The target is a DUF1330 domain-containing protein from Pseudomonadota.

Target sequence: MTAFFVSRIKVKDPAKMQDYAAATGPTIAGHKGALVLRGRAVQTLIGEDAGLHMTSVVQFPDIEALTAWFNSPEYQQHAGLRDEAGDMQFVVYQDPSA

Starting nanobody, numbered sequentially along the chain: QLQLVESGGGLVQAGGSLRLSCTASGRLLGAGWFRQGPGKEREFVASITASGSSTYYADSVKGRFTISRDNAKNTLYLQMNSLKSEDTAVYYCAKLDFWFFIGGKATDGDADVWGKGTRVTVSS

In silico complex, binder last:
């Protein structure tokens, strides 16, 4: 069953955000992940105001592949750059029937 | 308002070389070159991150073209070697969003700001 994460990113340093994305994009592809959707928050229709942020949806074949990617040395070596580039939240989802 | 101005285009014989420049009116983050040949859609050529740490190339230009930048001058370069007739196009400089670097593929939707273009004609 496919799994995906949804990111919520408040960009702190746009140049470092691009460096982070360039460094980590291949690691996503190396674990058979793919960017599916991207966007910028424009409004909150209901609930607490989400504020200004960016989002991406990255899909993997299953939750095991997603978890292996996140815990991989080739991704985790960029955690410092990630924290300098922005304030990020990644939430993992999969089909509830799985 | 960021403005991008390309220069260095011209007429060159096949096998020859040209160097394109793109001067930005302010800080140029991640950036790239695209081209539009006669009767074709605009296509990705090369890109480079804001720091210059990573570069990407379309398969059609790998080994022949080199992207570089001079951040002190807000200038992006494209060195084009071993030019072929199929390289004939208007070349555009563009500022890129970070999503471009995640997906690896370049589309016009990944560019925020475009230059007006510089024409390169490769004669046989």
């Amino acid at each position: 069953m496919t799994a995906f994460f949804v990111s919520r990113i408040k960009v702190k340093d746009p140049a470092k955000m691009q460096d982070y994305a360039a460094a980590t994009g291949p690691t996503i592809a190396g674990h058979k992940g793919a960017l599916v959707l991207r966007g910028r928050a424009v409004q909150t229709l209901i609930g607490e105001d989400a504020g200004l942020h960016m989002t991406s949806v990255v899909q993997f074949p299953d939750i095991e592949a997603l978890t292996a990617w996140f815990n991989s040395p080739e991704y985790q070596q960029h955690a410092g750059l990630r924290d300098e580039a922005g304030d990020m939240q990644f939430v993992v989802y999969q089909d509830p029937s799985a | 308002q960021l403005q991008l101005v390309e220069s260095g285009g011209g007429l060159v014989q096949a096998g020859g070389s040209l160097r394109l420049s793109c001067t930005a009116s302010g800080r140029l983050l991640g950036a790239g070159w695209f081209r539009q040949g006669p009767g074709k859609e605009r296509e990705f050529v090369a890109s480079i991150t804001a720091s210059g740490s990573s570069t990407y190339y379309a398969d059609s230009v790998k080994g022949r073209f080199t992207i570089s930048r001079d951040n002190a001058k807000n200038t992006l370069y494209l060195q084009m070697n071993s030019l072929k007739s199929e390289d004939t196009a208007v070349y555009y400089c563009a500022k890129l969003d970070f999503w471009f670097f995640i997906g690896g593929k370049a589309t016009d939707g990944d560019a925020d700001v475009w230059g007006k273009g510089t024409r390169v004609t490769v004669s046989s």

All structures and outcomes described here are computed predictions, and none was measured in an experiment.

## Variant 1: T49E

The swap T49E, in the nanobody's CDR2 loop, gave a far poorer predicted binder than the starting design, which remained the baseline. Thr49 had only grazed Gln18, Asp19 and Ala22 on a target helix, and with glutamate the complex could not be modelled reliably. A longer, negatively charged side chain may have crowded the helix or been repelled by Asp19.

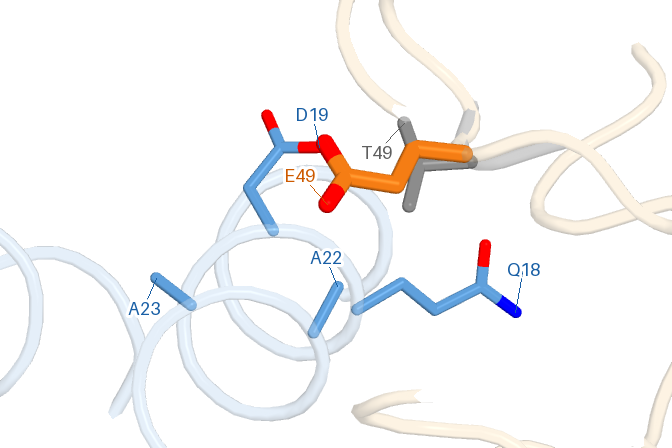
T49E laid onto the earlier design's pose, with the old side chain in gray, the new one in orange, and target Gln18, Asp19, Ala22 and Ala23 in blue. Dashes in these pictures mark polar contacts in a single prediction; the text follows the consensus of the predictions, so the two can differ.

## Variant 2: I102V

With I102V, in the CDR3 loop, the nanobody was a poorer predicted binder than the baseline. Ile102 had rested against the target's Ala21 and Leu35, a nonpolar patch where helix meets strand. Valine is one carbon smaller and perhaps could not span that patch, although the variant's placement was too uncertain to show this.

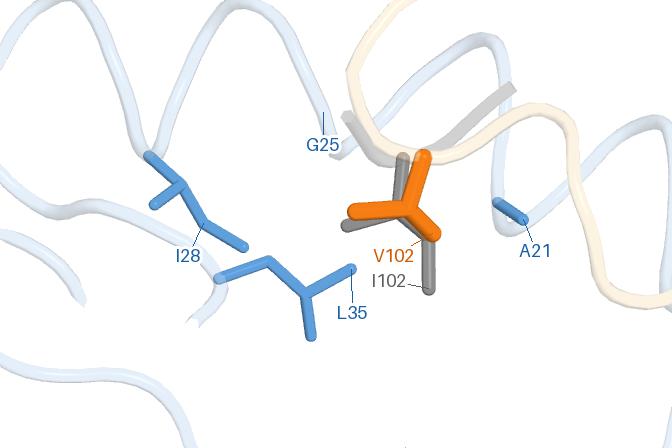
I102V beside target Ala21, Gly25, Ile28 and Leu35.

## Variant 3: I102Q

I102Q also made a poorer predicted binder, again with no dependable placement on the target. Glutamine has the reach that valine lacks, but its polar amide is an awkward partner for the target's Ala21 and Leu35. Together, the two swaps suggested that this position needs both enough size and a nonpolar surface, and Ile102 stayed.

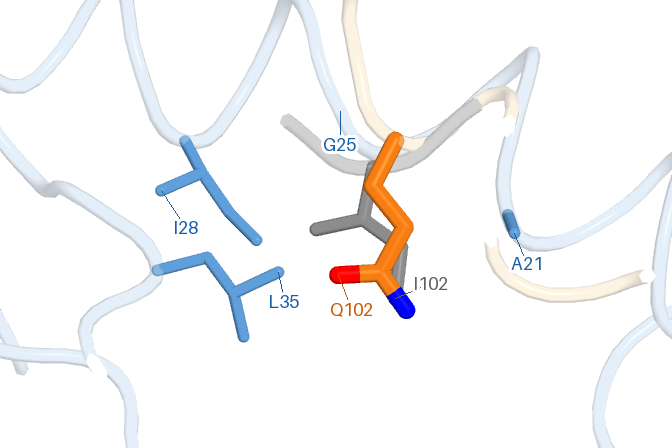
I102Q with target Ala21, Gly25, Ile28 and Leu35.

## Variant 4: F100Y

F100Y added a hydroxyl to an aromatic ring in CDR3 and produced a better predicted binder, which became the baseline. Phe100 had made no consistent contact with the target, whereas Tyr100 lay against the target's Arg38 and hydrogen-bonded to it. Tyrosine suits arginine because it offers both a flat face and an oxygen that can accept a hydrogen bond.

The neighboring binder residue Trp99 gained contact with target Arg40, along with hydrogen bonds to target Ser56 and the backbone of target Thr55. Meanwhile, the binder's Asp110 lost its salt bridge to Arg38. The benefit may therefore have come from the loop settling differently as well as from the hydroxyl itself.

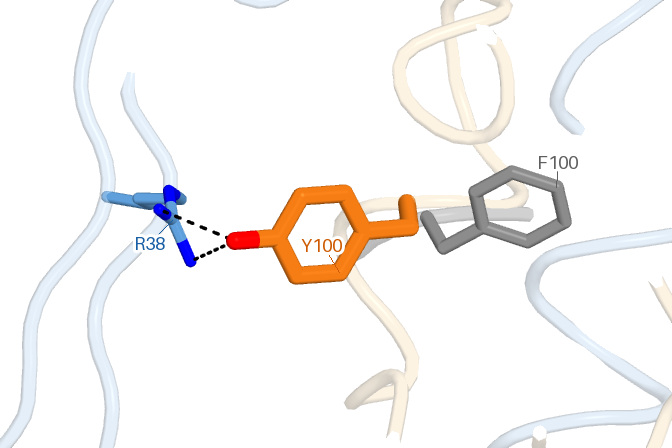
F100Y next to target Arg38.

## Variant 5: F98V/Y100F

F98V/Y100F shrank one CDR3 side chain and undid the previous swap, and the result was a much poorer predicted binder. Phe98 had nestled among the target's Ile9, Met17, Gln18, Ala21 and Met54, but valine no longer reached Ile9 or Ala21. Phe100 only brushed target Arg38.

The binder's Trp99 lost its contact with target Leu35 and its hydrogen bonds to target Thr55 and Ser56. It gained a backbone hydrogen bond to Arg38, and the salt bridge from binder Asp110 returned. Losing the tyrosine probably explained part of the drop and underfilling the Phe98 site the rest, though F98V was never tried alone.

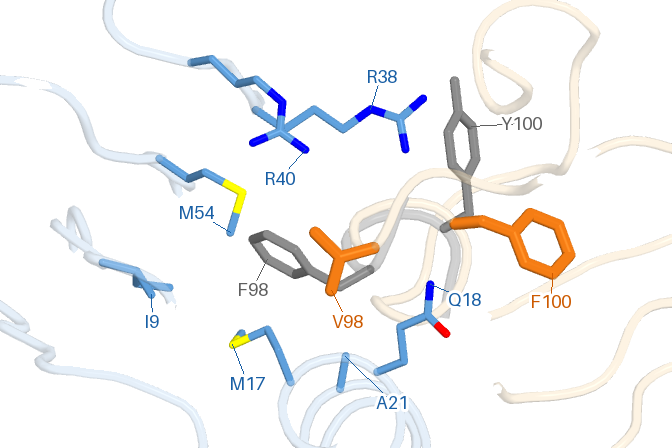
F98V/Y100F among target Ile9, Met17, Gln18, Ala21, Arg38, Arg40 and Met54.

## Variant 6: L96I

Near the start of CDR3, L96I yielded a poorer predicted binder than the F100Y baseline. Both residues made a backbone hydrogen bond to target Gln18. Elsewhere, the binder's Tyr100 stopped lying against target Arg38, and its Asp110 regained the salt bridge to that arginine. Isoleucine branches closer to the backbone than leucine, so it may have nudged the loop into a less favorable shape.

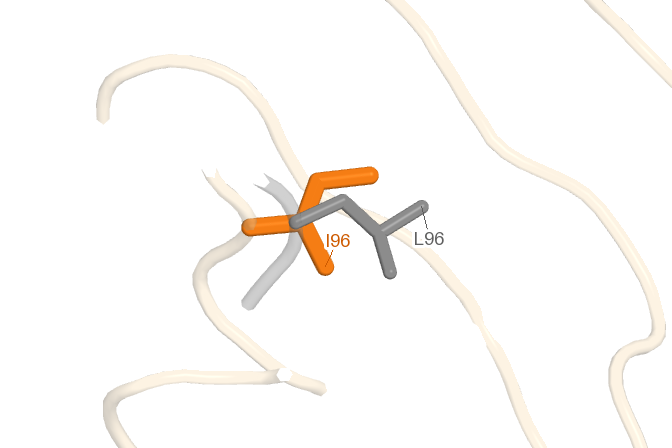
L96I, with no target residue near enough to be drawn.

## Variant 7: L96Y

L96Y put a ring at the same position and left the nanobody a far poorer predicted binder. Where leucine had made its backbone bond to target Gln18, the tyrosine variant had no trustworthy arrangement to inspect. With both replacements rejected, a reasonable inference is that leucine's particular shape helps support the loop.

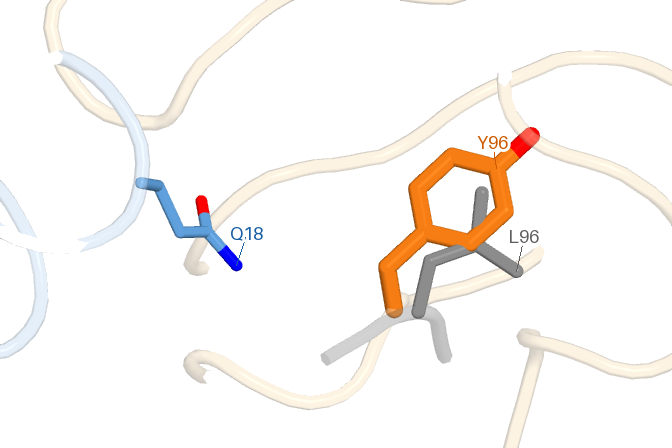
L96Y near target Gln18.

## Variant 8: F98W

Enlarging the ring at position 98 with F98W made for a much poorer predicted binder. Tryptophan touched the same target residues as phenylalanine: Ile9, Met17, Gln18, Ala21 and Met54. However, the binder's Trp99 lost its hydrogen bond to target Ser56, and its Tyr100 no longer rested on target Arg38. The larger ring may have fitted only by displacing its neighbors, and Phe98 was retained.

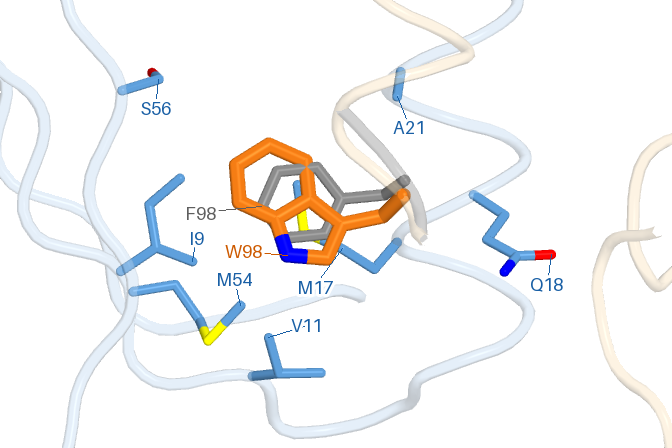
F98W surrounded by target Ile9, Val11, Met17, Gln18, Ala21, Met54 and Ser56.

## Variant 9: D97E

D97E lengthened an acidic CDR3 side chain by one carbon, giving a poorer predicted binder. The salt bridge to target Arg40 survived, but the binder's Asp112 lost its own bridge to that residue. Binder Trp99 and Tyr100 also lost their packing against target Leu35 and Arg38, respectively, while binder Asp110 paired with Arg38 again. The extra length seems to have preserved one charge pair at a cost to the contacts around it.

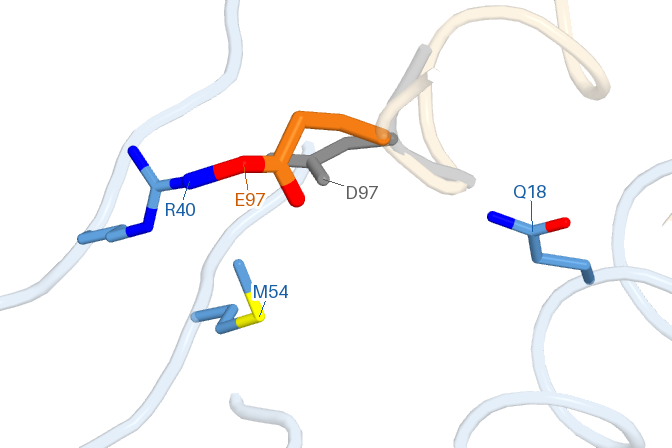
D97E with target Gln18, Arg40 and Met54.

## Variant 10: S54A/T55I

The double swap S54A/T55I, at the end of CDR2, was a better predicted binder and joined F100Y in the baseline. Binder position 54 only skimmed target Ala22 before and after, and position 55 had no lasting target contact in either form. Farther away, target Arg38 regained its salt bridge with binder Asp110 and lost its packing with binder Tyr100.

These contacts do not explain the gain. An effect on the nanobody's own local structure is possible, and neither swap can be credited separately.

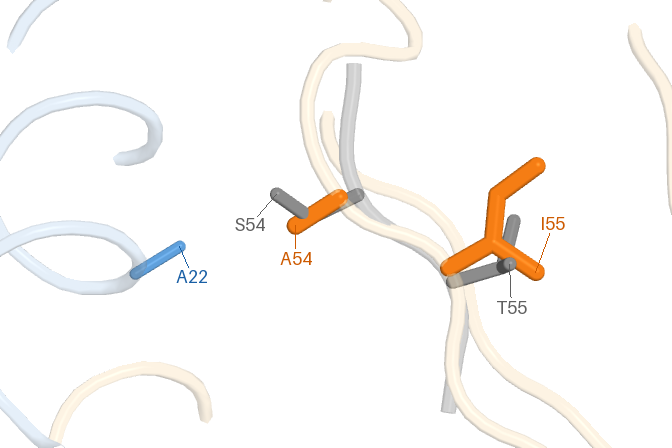
S54A/T55I near target Ala22.

## Variant 11: D97E

Tried on the new baseline, D97E was about as good a predicted binder as its parent and was not kept. Here Asp97 had only grazed target Gln18, while Glu97 lay against target Arg40 and formed a salt bridge with it. The surrounding losses seen earlier did not recur, which may be why the swap was now tolerated. Even so, the added salt bridge brought no clear benefit.

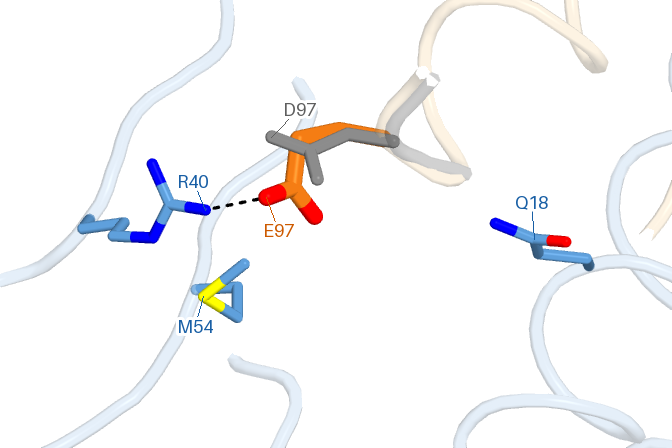
D97E alongside target Gln18, Arg40 and Met54.

## Variant 12: G109S

G109S, farther along CDR3, made neither a better nor a poorer predicted binder. Glycine and serine both formed a backbone hydrogen bond to target Arg38. Such a bond needs no particular side chain, and there was apparently room for a small one. The baseline kept Gly109.

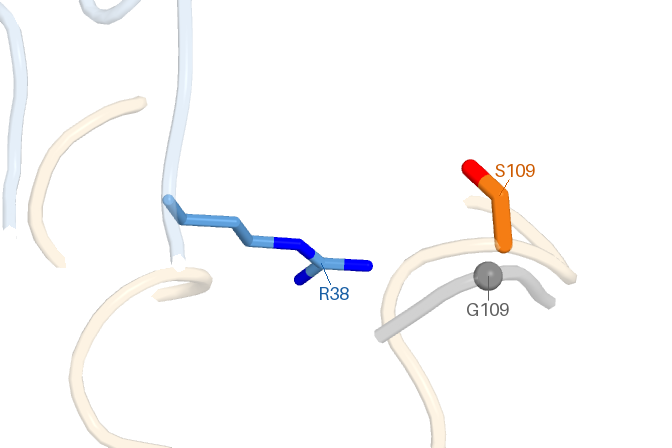
G109S beside target Arg38.

## Variant 13: A111V

After A111V, toward the end of CDR3, the design was a poorer predicted binder. Neither alanine nor valine touched the target consistently, so the contacts offer no explanation. The bulkier, branched side chain may have interfered with the way the loop folds against the nanobody.

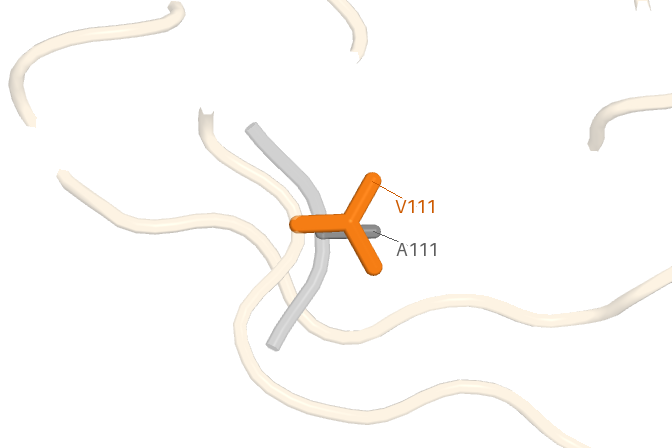
A111V, with no target residue close enough to appear.

## Variant 14: W99L

The CDR3 swap W99L resulted in a far poorer predicted binder. Tryptophan had covered Leu35, Arg38, Gly39 and Met54 on the target's strands while hydrogen-bonding to target Ser56 and the backbone of target Thr55. Leucine touched Gly39, Arg40 and Met54 and made a backbone hydrogen bond to Arg38, but the bonds to Thr55 and Ser56 were gone.

The changes spread along the loop. Binder Phe98 traded target Ile9 and Ala21 for Val11, binder Phe101 also lost Ala21, and binder Ile102 picked up Arg38. Leucine has neither tryptophan's broad face nor its ring NH, and probably could not hold the loop in the same position.

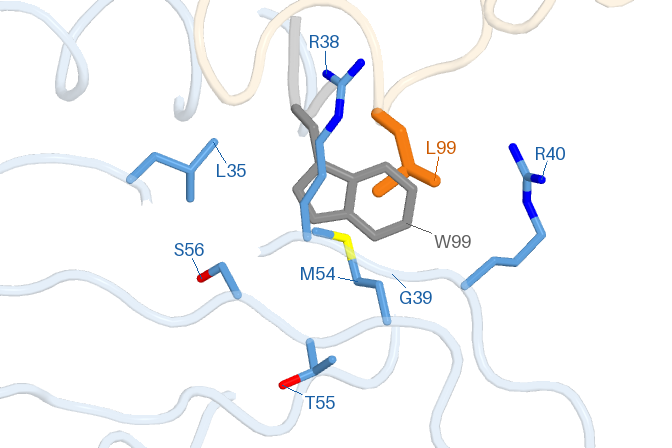
W99L against target Leu35, Arg38, Gly39, Arg40, Met54, Thr55 and Ser56.

## Variant 15: D110G

Removing a CDR3 side chain with D110G gave a predicted binder on a par with the baseline, which stayed unchanged. Aspartate's salt bridge to target Arg38 gave way to a glancing contact. The bridge apparently added little overall, perhaps because pairing charges also means stripping away some of their water.

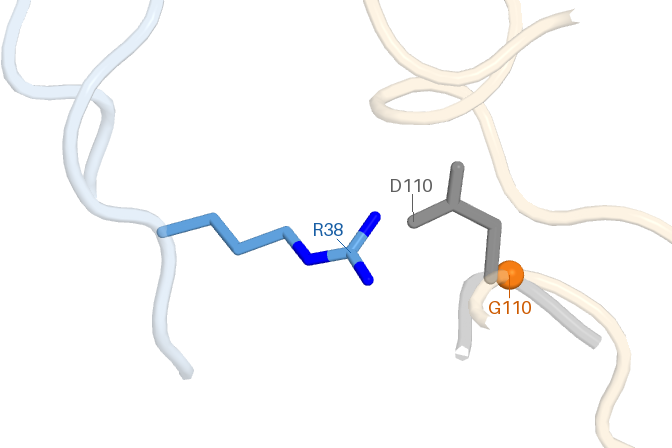
D110G near target Arg38.

## Variant 16: G109S/A111V

Combining two earlier swaps as G109S/A111V produced a poorer predicted binder. Ser109 hydrogen-bonded to target Arg38 in place of glycine's backbone bond, and Val111 still had no regular target partner. Binder Leu29 gained contact with target Ala15, while binder Thr49 lost its packing against target Gln18. Given how each swap had fared alone, valine was the likelier cause.

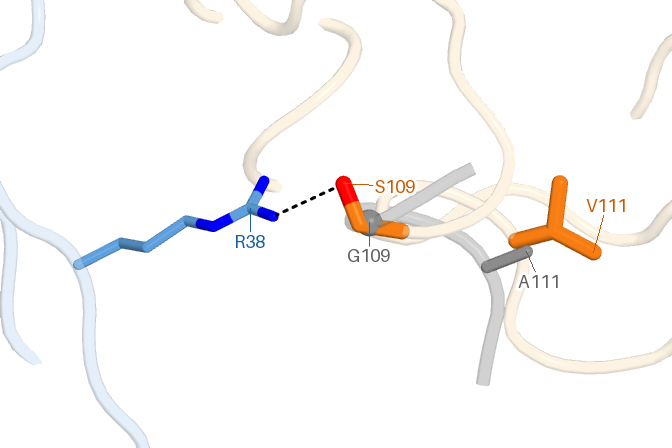
G109S/A111V with target Arg38.

## Variant 17: D110S

D110S gave a better predicted binder and was carried into the baseline. Serine replaced the salt bridge to target Arg38 with a hydrogen bond. Since glycine had made no real difference, removing the charge was probably not the whole story. A small, neutral hydroxyl may have kept a useful link to the arginine while being easier to bury than a carboxylate.

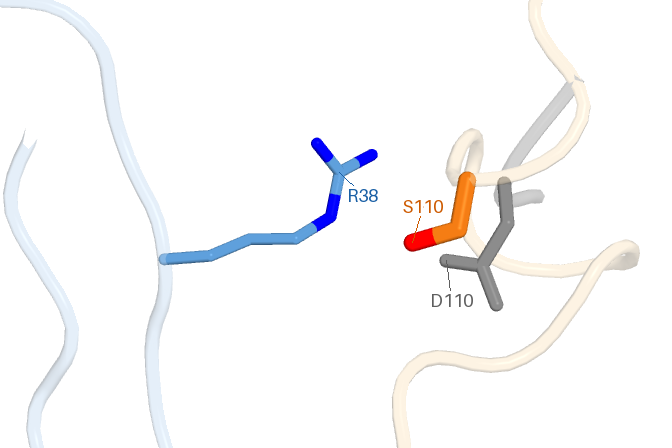
D110S next to target Arg38.

## Variant 18: L29F

In CDR1, L29F led to a poorer predicted binder and was dropped. Leucine and phenylalanine both sat against Pro14 at the start of the target helix, so the contacts leave the result unexplained. The larger, more rigid ring found no additional partner and may simply have fitted less well.

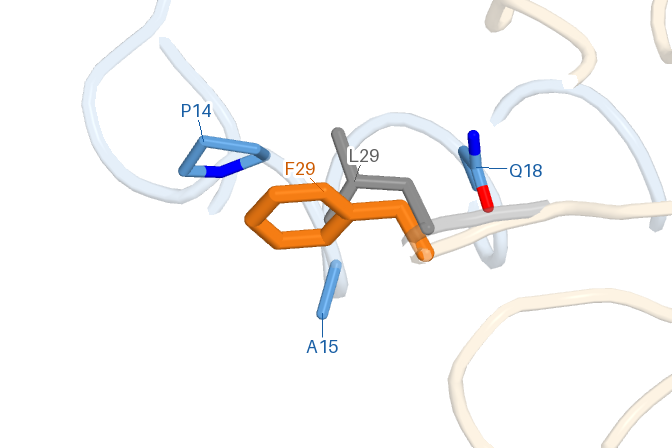
L29F beside target Pro14, Ala15 and Gln18.

## What this target wants from a binder

The best design overall was variant 17, carrying S54A/T55I/F100Y/D110S. It was a far better predicted binder than the starting nanobody, and its interface was modelled with confidence.

Final sequence: QLQLVESGGGLVQAGGSLRLSCTASGRLLGAGWFRQGPGKEREFVASITASGSAIYYADSVKGRFTISRDNAKNTLYLQMNSLKSEDTAVYYCAKLDFWYFIGGKATDGSADVWGKGTRVTVSS

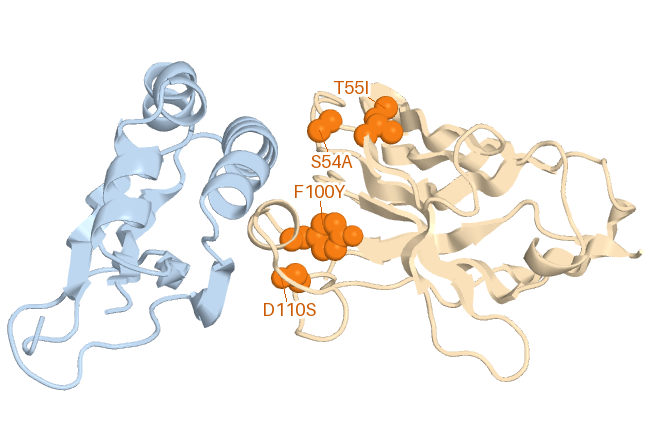
The whole final complex, with the target in pale blue, the binder in pale orange, and the side chains changed by S54A/T55I/F100Y/D110S as orange spheres.

The predictions favor a closely fitted, largely aromatic CDR3 spanning the target's helix and strands. On the binder, that means a phenylalanine-sized ring at 98, tryptophan at 99 for both packing and hydrogen bonds, and nonpolar isoleucine at 102. Phe101 also lay along the helix, though it was never varied. Tyrosine was preferred to phenylalanine at 100, even though its contacts with target Arg38 did not persist in the final model.

Around this core, the predictions favor backbone bonds and small polar side chains. Target Gln18 made backbone hydrogen bonds with binder Gly30, Ala50 and Leu96, and target Asp19 paired with binder Ser51 and Ser53. Target Arg38 was held through backbone bonds with binder Asp108 and Gly109 and by Ser110, which did better than a charged partner. Binder Ala54 and Ile55 were favored as a pair, for reasons the contacts did not reveal.

The predictions argue against resizing the binder's Phe98, replacing Trp99 with leucine, making position 102 smaller or polar, or placing glutamate at 49 near target Asp19. They also favor keeping leucine at 29 and 96 and alanine at 111, where swaps did harm even when the residue's own target contacts looked unchanged.